# Side-chain replacements in a minibinder against methionine–tRNA ligase

The target was a bacterial methionine–tRNA ligase.

Target sequence: MVTFDDFKKLDIRIGTVVSAEKVQGTDKLLALKVDFLTETRQIVAGIAETYQPEYLIGKAIPVLMNLEPRKIRGIESHGMILAVDVHGKATLLHPDRAVPSGSIVR

Starting minibinder sequence: GITIGMNGPLINVIVFVKSPDKSPEETAKELEPIAKEIVSKEVDLDKYDIIPKIFPEKSGELYILYNFLEKENQ

Modelled complex:
């Protein structure tokens, strides 16, 4: 069982995708720059099979902010996009209505 | 290309420049009036602070984010 206090430890925010590029030498990875108003982060995500980089610009996405940083293919990743796993492929989630960059998800 | 997100106290304008012929900073300065004109059609710019952020990519492409943040009431 996860307690409510356990869940409250997660820092989940909505970010706006500012840029997206395919990670060289991979078929599945995009490197994203995501703005949260008070900061911007680079996040590496395995969504390239489903999403073209151009499509992602301006999209609002939920990000787990306080995940341990990782280096993937020499690229720093600071957070994880929350997405729906559909038959092994990620499908993005978006706010139902427009919200400011940096909005808290709880 | 230009992408606009408008939501009350925060408006973001994202400008994509494929082959900039100037520095990222000079390009952002040149494009800021265009971003202002677009936003001015919807809001009173005097009520907003404008915070540019510059994202040069390894490919040589450039993304510029203009965050228009509503000033607090006094």
């Amino acid at each position: 069982m996860v307690t409510f206090d356990d869940f409250k430890k997660l820092d989940i925010r909505i970010g706006t995708v500012v840029s997206a590029e395919k990670v060289q030498g991979t078929d599945k990875l995009l490197a994203l720059k995501v703005d949260f108003l008070t900061e911007t982060r680079q996040i590496v995500a395995g969504i390239a099979e489903t999403y073209q980089p151009e499509y992602l610009i301006g999209k609002a996405i939920p990000v787990l902010m306080n995940l341990e940083p990782r280096k993937i293919r020499g690229i720093e990743s600071h957070g994880m996009i929350l997405a729906v796993d559909v038959h092994g492929k990620a499908t993005l989630l978006h706010p139902d209505r427009a919200v400011p960059s940096g909005s808290i998800v709880r | 290309g230009i992408t606009i997100g408008m939501n009350g106290p925060l408006i973001n304008v994202i400008v994509f420049v494929k082959s900039p012929d100037k520095s990222p900073e000079e390009t952002a300065k040149e494009l800021e009036p265009i971003a202002k004109e677009i936003v001015s059609k919807e809001v009173d710019l005097d009520k907003y602070d404008i915070i540019p952020k510059i994202f040069p990519e390894k490919s040589g492409e450039l993304y510029i984010l203009y965050n228009f943040l509503e000033k607090e009431n006094q």

All structures and outcomes described here were computed predictions, and none was measured in a laboratory.

## 1. Mutant p.Ile14Tyr

Ile14, on strand 2 of the binder, rested against target Val18 and Ile57. When it was replaced with tyrosine, predicted binding went down. The mutant could not be placed reliably on the target, perhaps because a large ring with a polar hydroxyl fitted poorly against two aliphatic side chains. The starting sequence remained the working design.

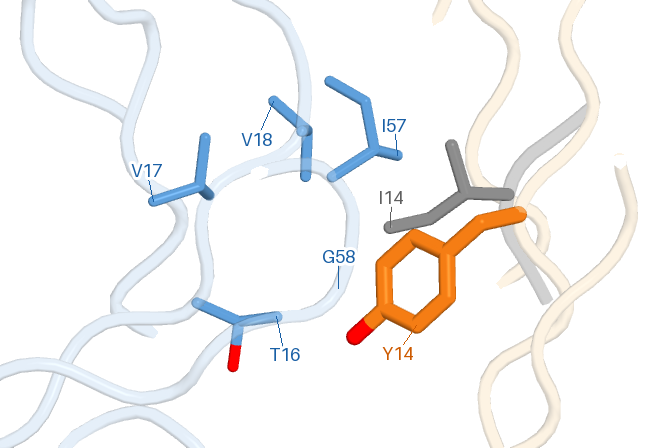
The p.Ile14Tyr site, with the old side chain in gray, the new one in orange and target residues, including Val18 and Ile57, in blue. The close-ups each come from a single predicted structure, whose polar contacts are dashed; the text goes by what most predictions agree on, which may be fewer bonds.

## 2. Mutant p.Leu69His

Binder Leu69, on strand 4, only grazed target Leu37. Predicted affinity for the histidine mutant fell, and leucine was retained. No dependable binding arrangement emerged. A polar ring may have been a poor neighbor for the target's leucine, but so marginal a contact did not readily explain the loss.

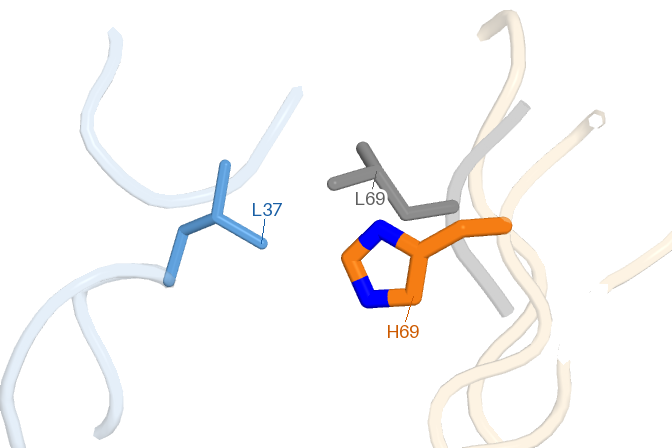
The p.Leu69His replacement beside target Leu37.

## 3. Mutant p.Lys53Ser

On binder strand 3, Lys53 formed a salt bridge with target Asp35 and a hydrogen bond to the backbone of target Leu37. The serine mutant was expected to lose affinity and was set aside. Its position on the target was uncertain. Serine lacks the charge for a salt bridge and was probably too short to reach the backbone.

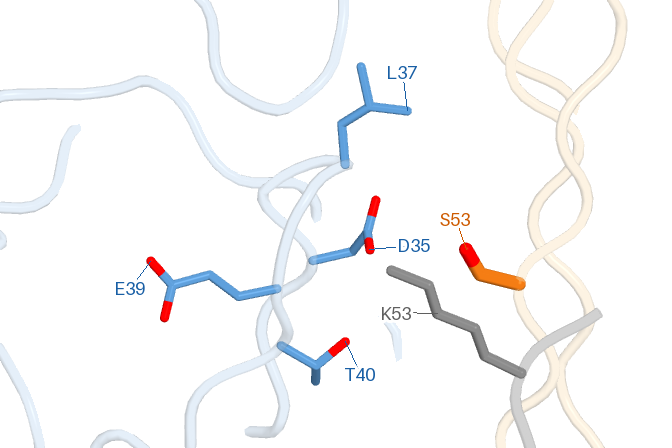
The p.Lys53Ser replacement with target Asp35, Leu37, Glu39 and Thr40.

## 4. Mutant p.Lys53Glu

Glutamate reversed the charge of the same binder lysine, the partner of target Asp35 and the Leu37 backbone. Modelled binding was impaired, so Lys53 stayed. The complex was poorly defined. A carboxylate would probably repel Asp35, and it could not donate a hydrogen bond as the lysine had.

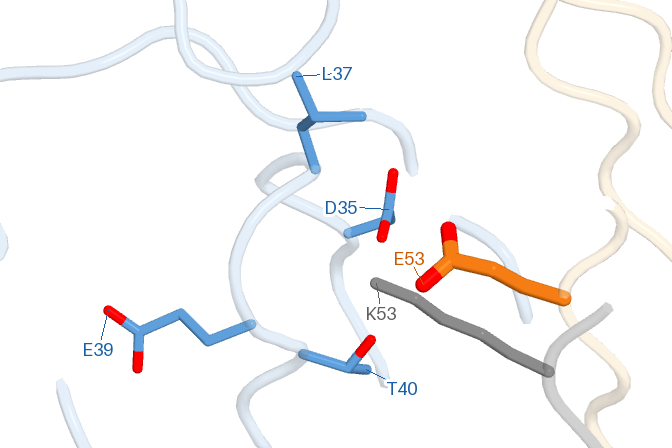
Target Asp35, Leu37, Glu39 and Thr40 around p.Lys53Glu.

## 5. Mutant p.Glu57Tyr

Binder Glu57, on strand 3, made a salt bridge with target Lys33 and a hydrogen bond with Ser19, while lying against the target's like-charged Glu21. With tyrosine in its place, predicted binding declined, and the replacement was dropped. The mutant had no trustworthy placement. Losing the salt bridge, and possibly the hydrogen bond, may have cost more than relief from the repulsion could repay.

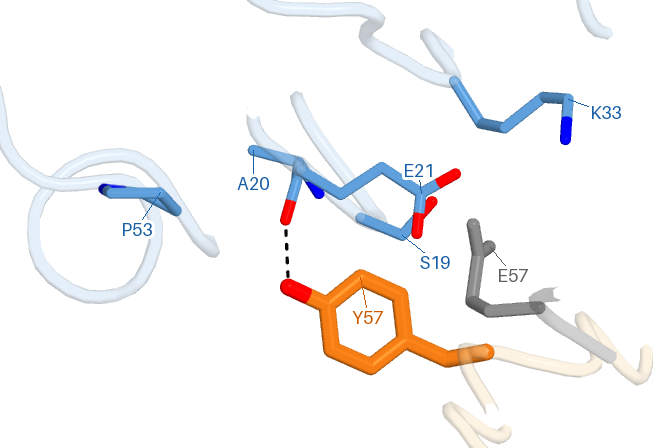
The p.Glu57Tyr replacement near target Ser19, Glu21 and Lys33.

## 6. Mutant p.Ile14Leu

Binder Ile14, in contact with target Val18 and Ile57, was exchanged for its isomer leucine. Predicted affinity went down, and isoleucine was kept. The new contacts could not be assigned with confidence. Since both leucine and tyrosine fell short, the site probably depended on the β-branched shape of isoleucine, which also suits a strand, as well as on its hydrophobicity.

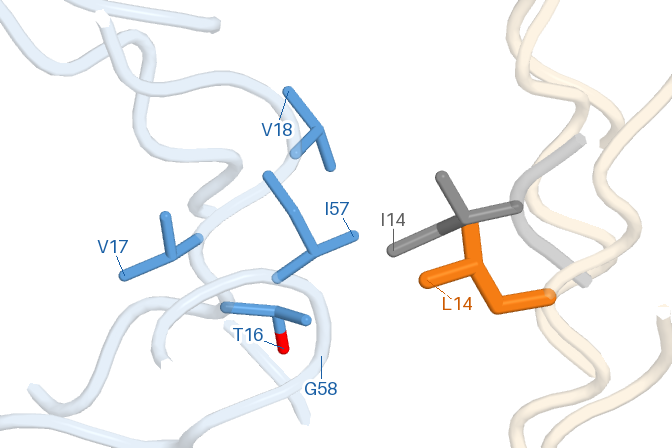
The p.Ile14Leu replacement facing target Val18 and Ile57.

## 7. Mutant p.Phe55Asn

The ring of Phe55, on binder strand 3, lay across target Val18, Lys33 and Thr40. The asparagine mutant was predicted to lose affinity and was not carried forward. No convincing complex was obtained. A small polar amide presumably could not cover the surface that the broad nonpolar ring had buried.

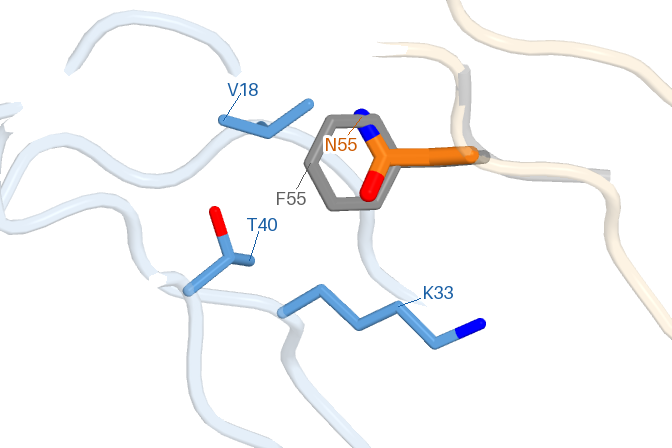
The p.Phe55Asn replacement with target Val18, Lys33 and Thr40.

## 8. Mutant p.Lys53His

Histidine replaced binder Lys53, which had engaged target Asp35 and the backbone of Leu37. Computed binding was weakened, leaving the working design unchanged. How the mutant would sit on the target was unclear. Histidine is shorter than lysine and mostly uncharged at neutral pH, so it was probably a poor partner for the aspartate.

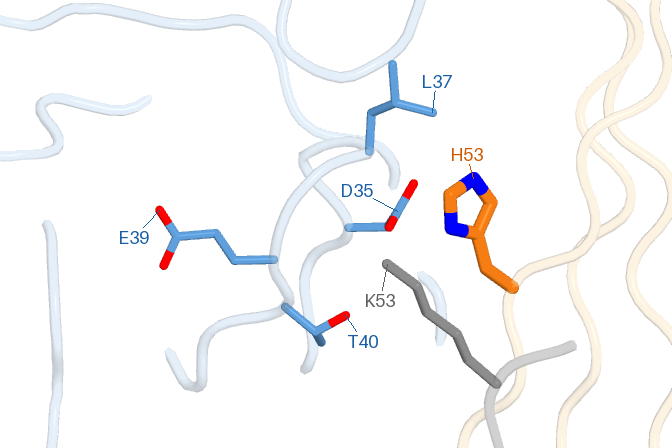
The p.Lys53His site alongside target Asp35, Leu37, Glu39 and Thr40.

## 9. Mutant p.Lys53Arg

Arginine offered a different positive group in place of binder Lys53, opposite target Asp35 and the Leu37 backbone. With this replacement, predicted binding dropped, and lysine was again retained. The prediction gave no reliable geometry. Together with serine, glutamate and histidine, this suggested that the site needed the reach and compact amino group of lysine, and that charge alone was insufficient.

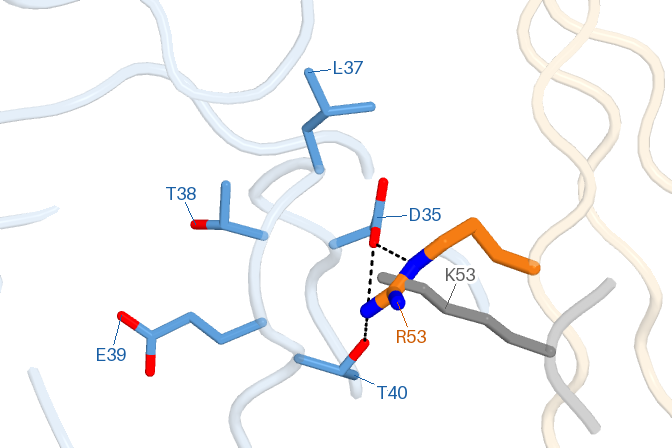
The p.Lys53Arg replacement with target Asp35 and Leu37 through Thr40.

## 10. Mutant p.Asn67Asp

Binder Asn67, on strand 4, hydrogen-bonded to target Asp35 and leaned on target Leu37. Predicted affinity for the aspartate mutant decreased, and it was discarded. Its binding mode was unresolved. Aspartate has nearly the shape of asparagine, but it probably turned a hydrogen-bond donor into a source of repulsion beside Asp35.

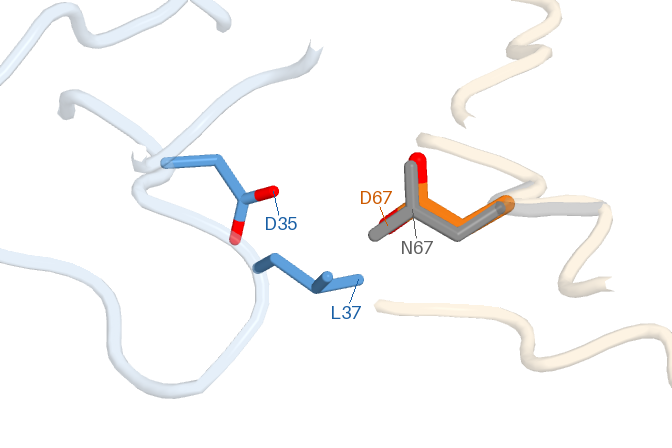
The p.Asn67Asp mutant laid onto the earlier design's pose, with target Asp35 and Leu37.

## 11. Mutant p.Asn12Phe

Binder Asn12, on strand 2, made only glancing contact with target Thr16 and Ser101. The phenylalanine mutant was predicted to gain affinity and became the working design. Its ring settled against target Thr16 and Gly58. Glycine leaves its backbone exposed, and a flat ring probably covered that surface and the adjacent threonine more fully than the small amide had.

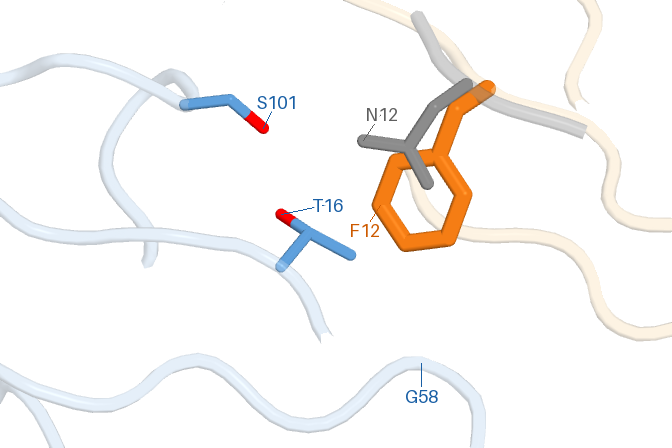
The p.Asn12Phe replacement with target Thr16, Gly58 and Ser101.

## 12. Mutant p.Asn67Arg

In the working design, now carrying Phe12, binder Asn67 still hydrogen-bonded to target Asp35. Modelled binding was impaired by arginine at this position, so asparagine stayed. The mutant could not be positioned with any certainty. Although arginine can pair with aspartate, it may have been too long for a gap that a short amide already spanned.

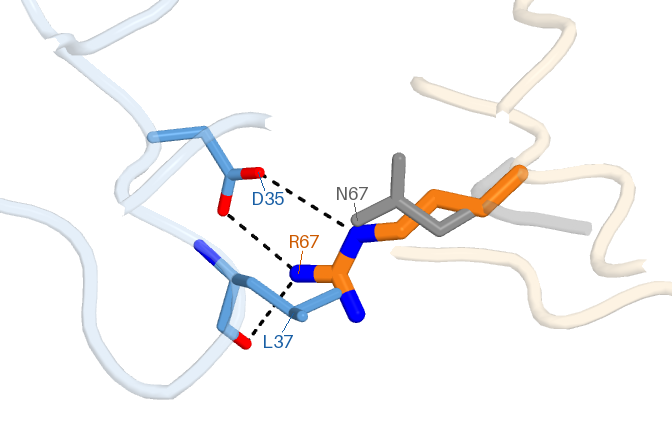
The p.Asn67Arg replacement beside target Asp35 and Leu37.

## 13. Mutant p.Asn7Phe

Asn7, on binder strand 1, touched Val99 in a target loop in the working design. With phenylalanine there, predicted binding went down, and the replacement was rejected. The ring nevertheless contacted target Ala98, Val99 and Pro100, so the contacts alone did not explain the result. Its bulk may have hindered close seating of the rest of the binder.

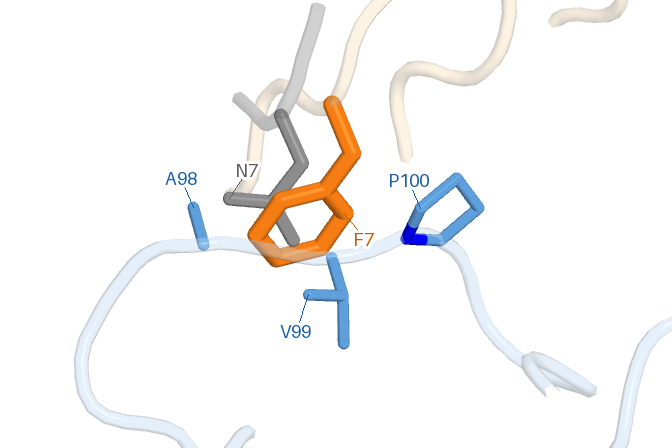
The p.Asn7Phe replacement with target Ala98, Val99 and Pro100.

## 14. Mutant p.Asn7Ala

Binder Asn7, lying against target Val99, was next replaced with alanine. Predicted affinity rose sharply, and this mutant, carrying both Ala7 and Phe12, became the working design.

Alanine met target Ala98, Val99 and Pro100, just as phenylalanine had, so the difference probably lay in the quality of the fit. A methyl group could plausibly approach this nonpolar loop closely, without burying the polar amide of asparagine or needing room for a ring.

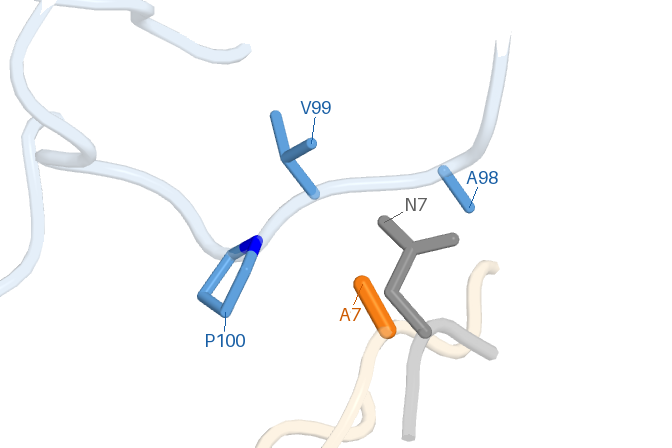
The p.Asn7Ala replacement with target Ala98, Val99 and Pro100.

## 15. Mutant p.Asn67Arg with Ala7 present

Arginine was tried again at binder Asn67, which now hydrogen-bonded to target Asp35 and rested on Leu37. The mutant was expected to lose a great deal of affinity relative to the working design and was not kept. It lacked a credible placement on the target. Ala7 apparently did nothing to accommodate the long side chain, and both the aspartate and arginine results pointed to a preference for a short, neutral donor.

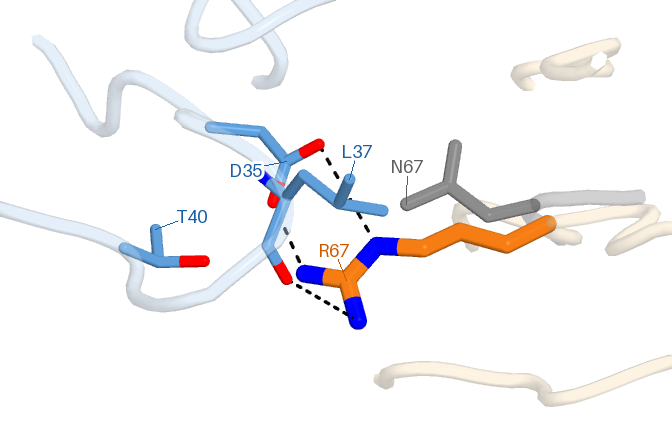
The p.Asn67Arg replacement with target Asp35, Leu37 and Thr40.

## 16. Mutant p.Pro9Glu

Pro9, in a binder loop, lightly brushed target Pro100. Predicted binding was severely impaired by glutamate, and proline was retained. Glu9 made no consistent contact with the target, but losing so light a touch hardly explained the size of the effect. The rigid proline may have shaped the loop that positioned binder Ala7 and Leu10.

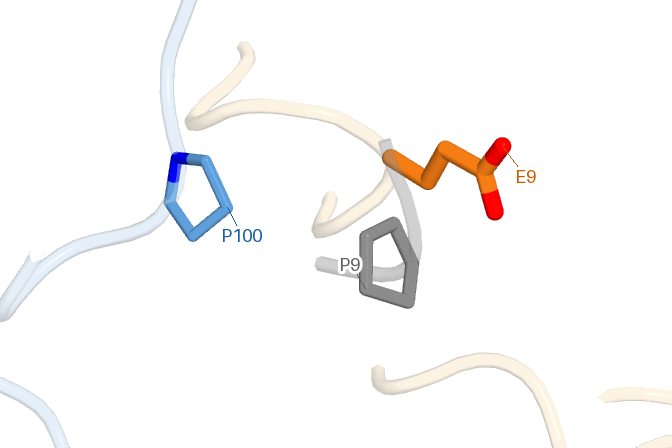
The p.Pro9Glu replacement near target Pro100.

## The final design and what the target favored

The best design was mutant 14, combining p.Asn7Ala and p.Asn12Phe. Its predicted binding was far better than that of the starting minibinder, and its interface was modelled with confidence.

Final sequence: GITIGMAGPLIFVIVFVKSPDKSPEETAKELEPIAKEIVSKEVDLDKYDIIPKIFPEKSGELYILYNFLEKENQ

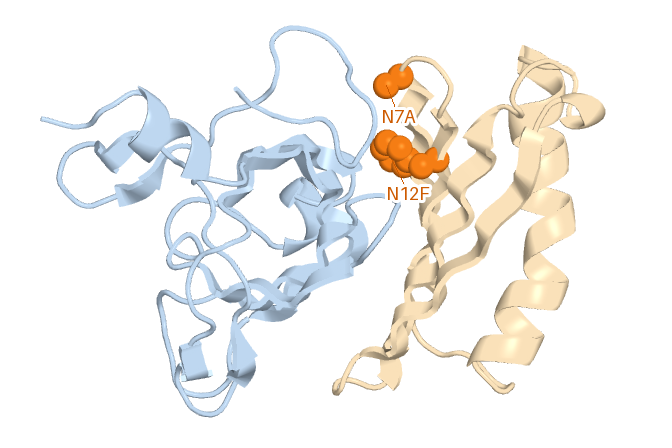
The whole final complex, with the target in pale blue, the binder in pale orange and the side chains from p.Asn7Ala and p.Asn12Phe as orange spheres.

The predictions favored nonpolar side chains matched to the local surface: a small alanine at binder position 7 against the target's Ala98–Pro100 loop, and an aromatic ring at 12 over target Thr16 and Gly58. They also favored isoleucine at 14 against target Val18 and Ile57, and phenylalanine at 55 across target Val18, Lys33 and Thr40. Binder Thr3, Leu10, Tyr63 and Leu65 added packing but were never varied.

The preferred polar partners were binder Lys53 and Asn67 for target Asp35, and binder Glu57 for target Lys33 and Ser19. Binder Pro9 and Leu69 were worth keeping despite their faint contacts. The predictions argued against a bulky ring at binder position 7 or 14, against acidic residues or arginine opposite target Asp35, and against assuming that a conservative replacement such as p.Ile14Leu or p.Lys53Arg would be harmless.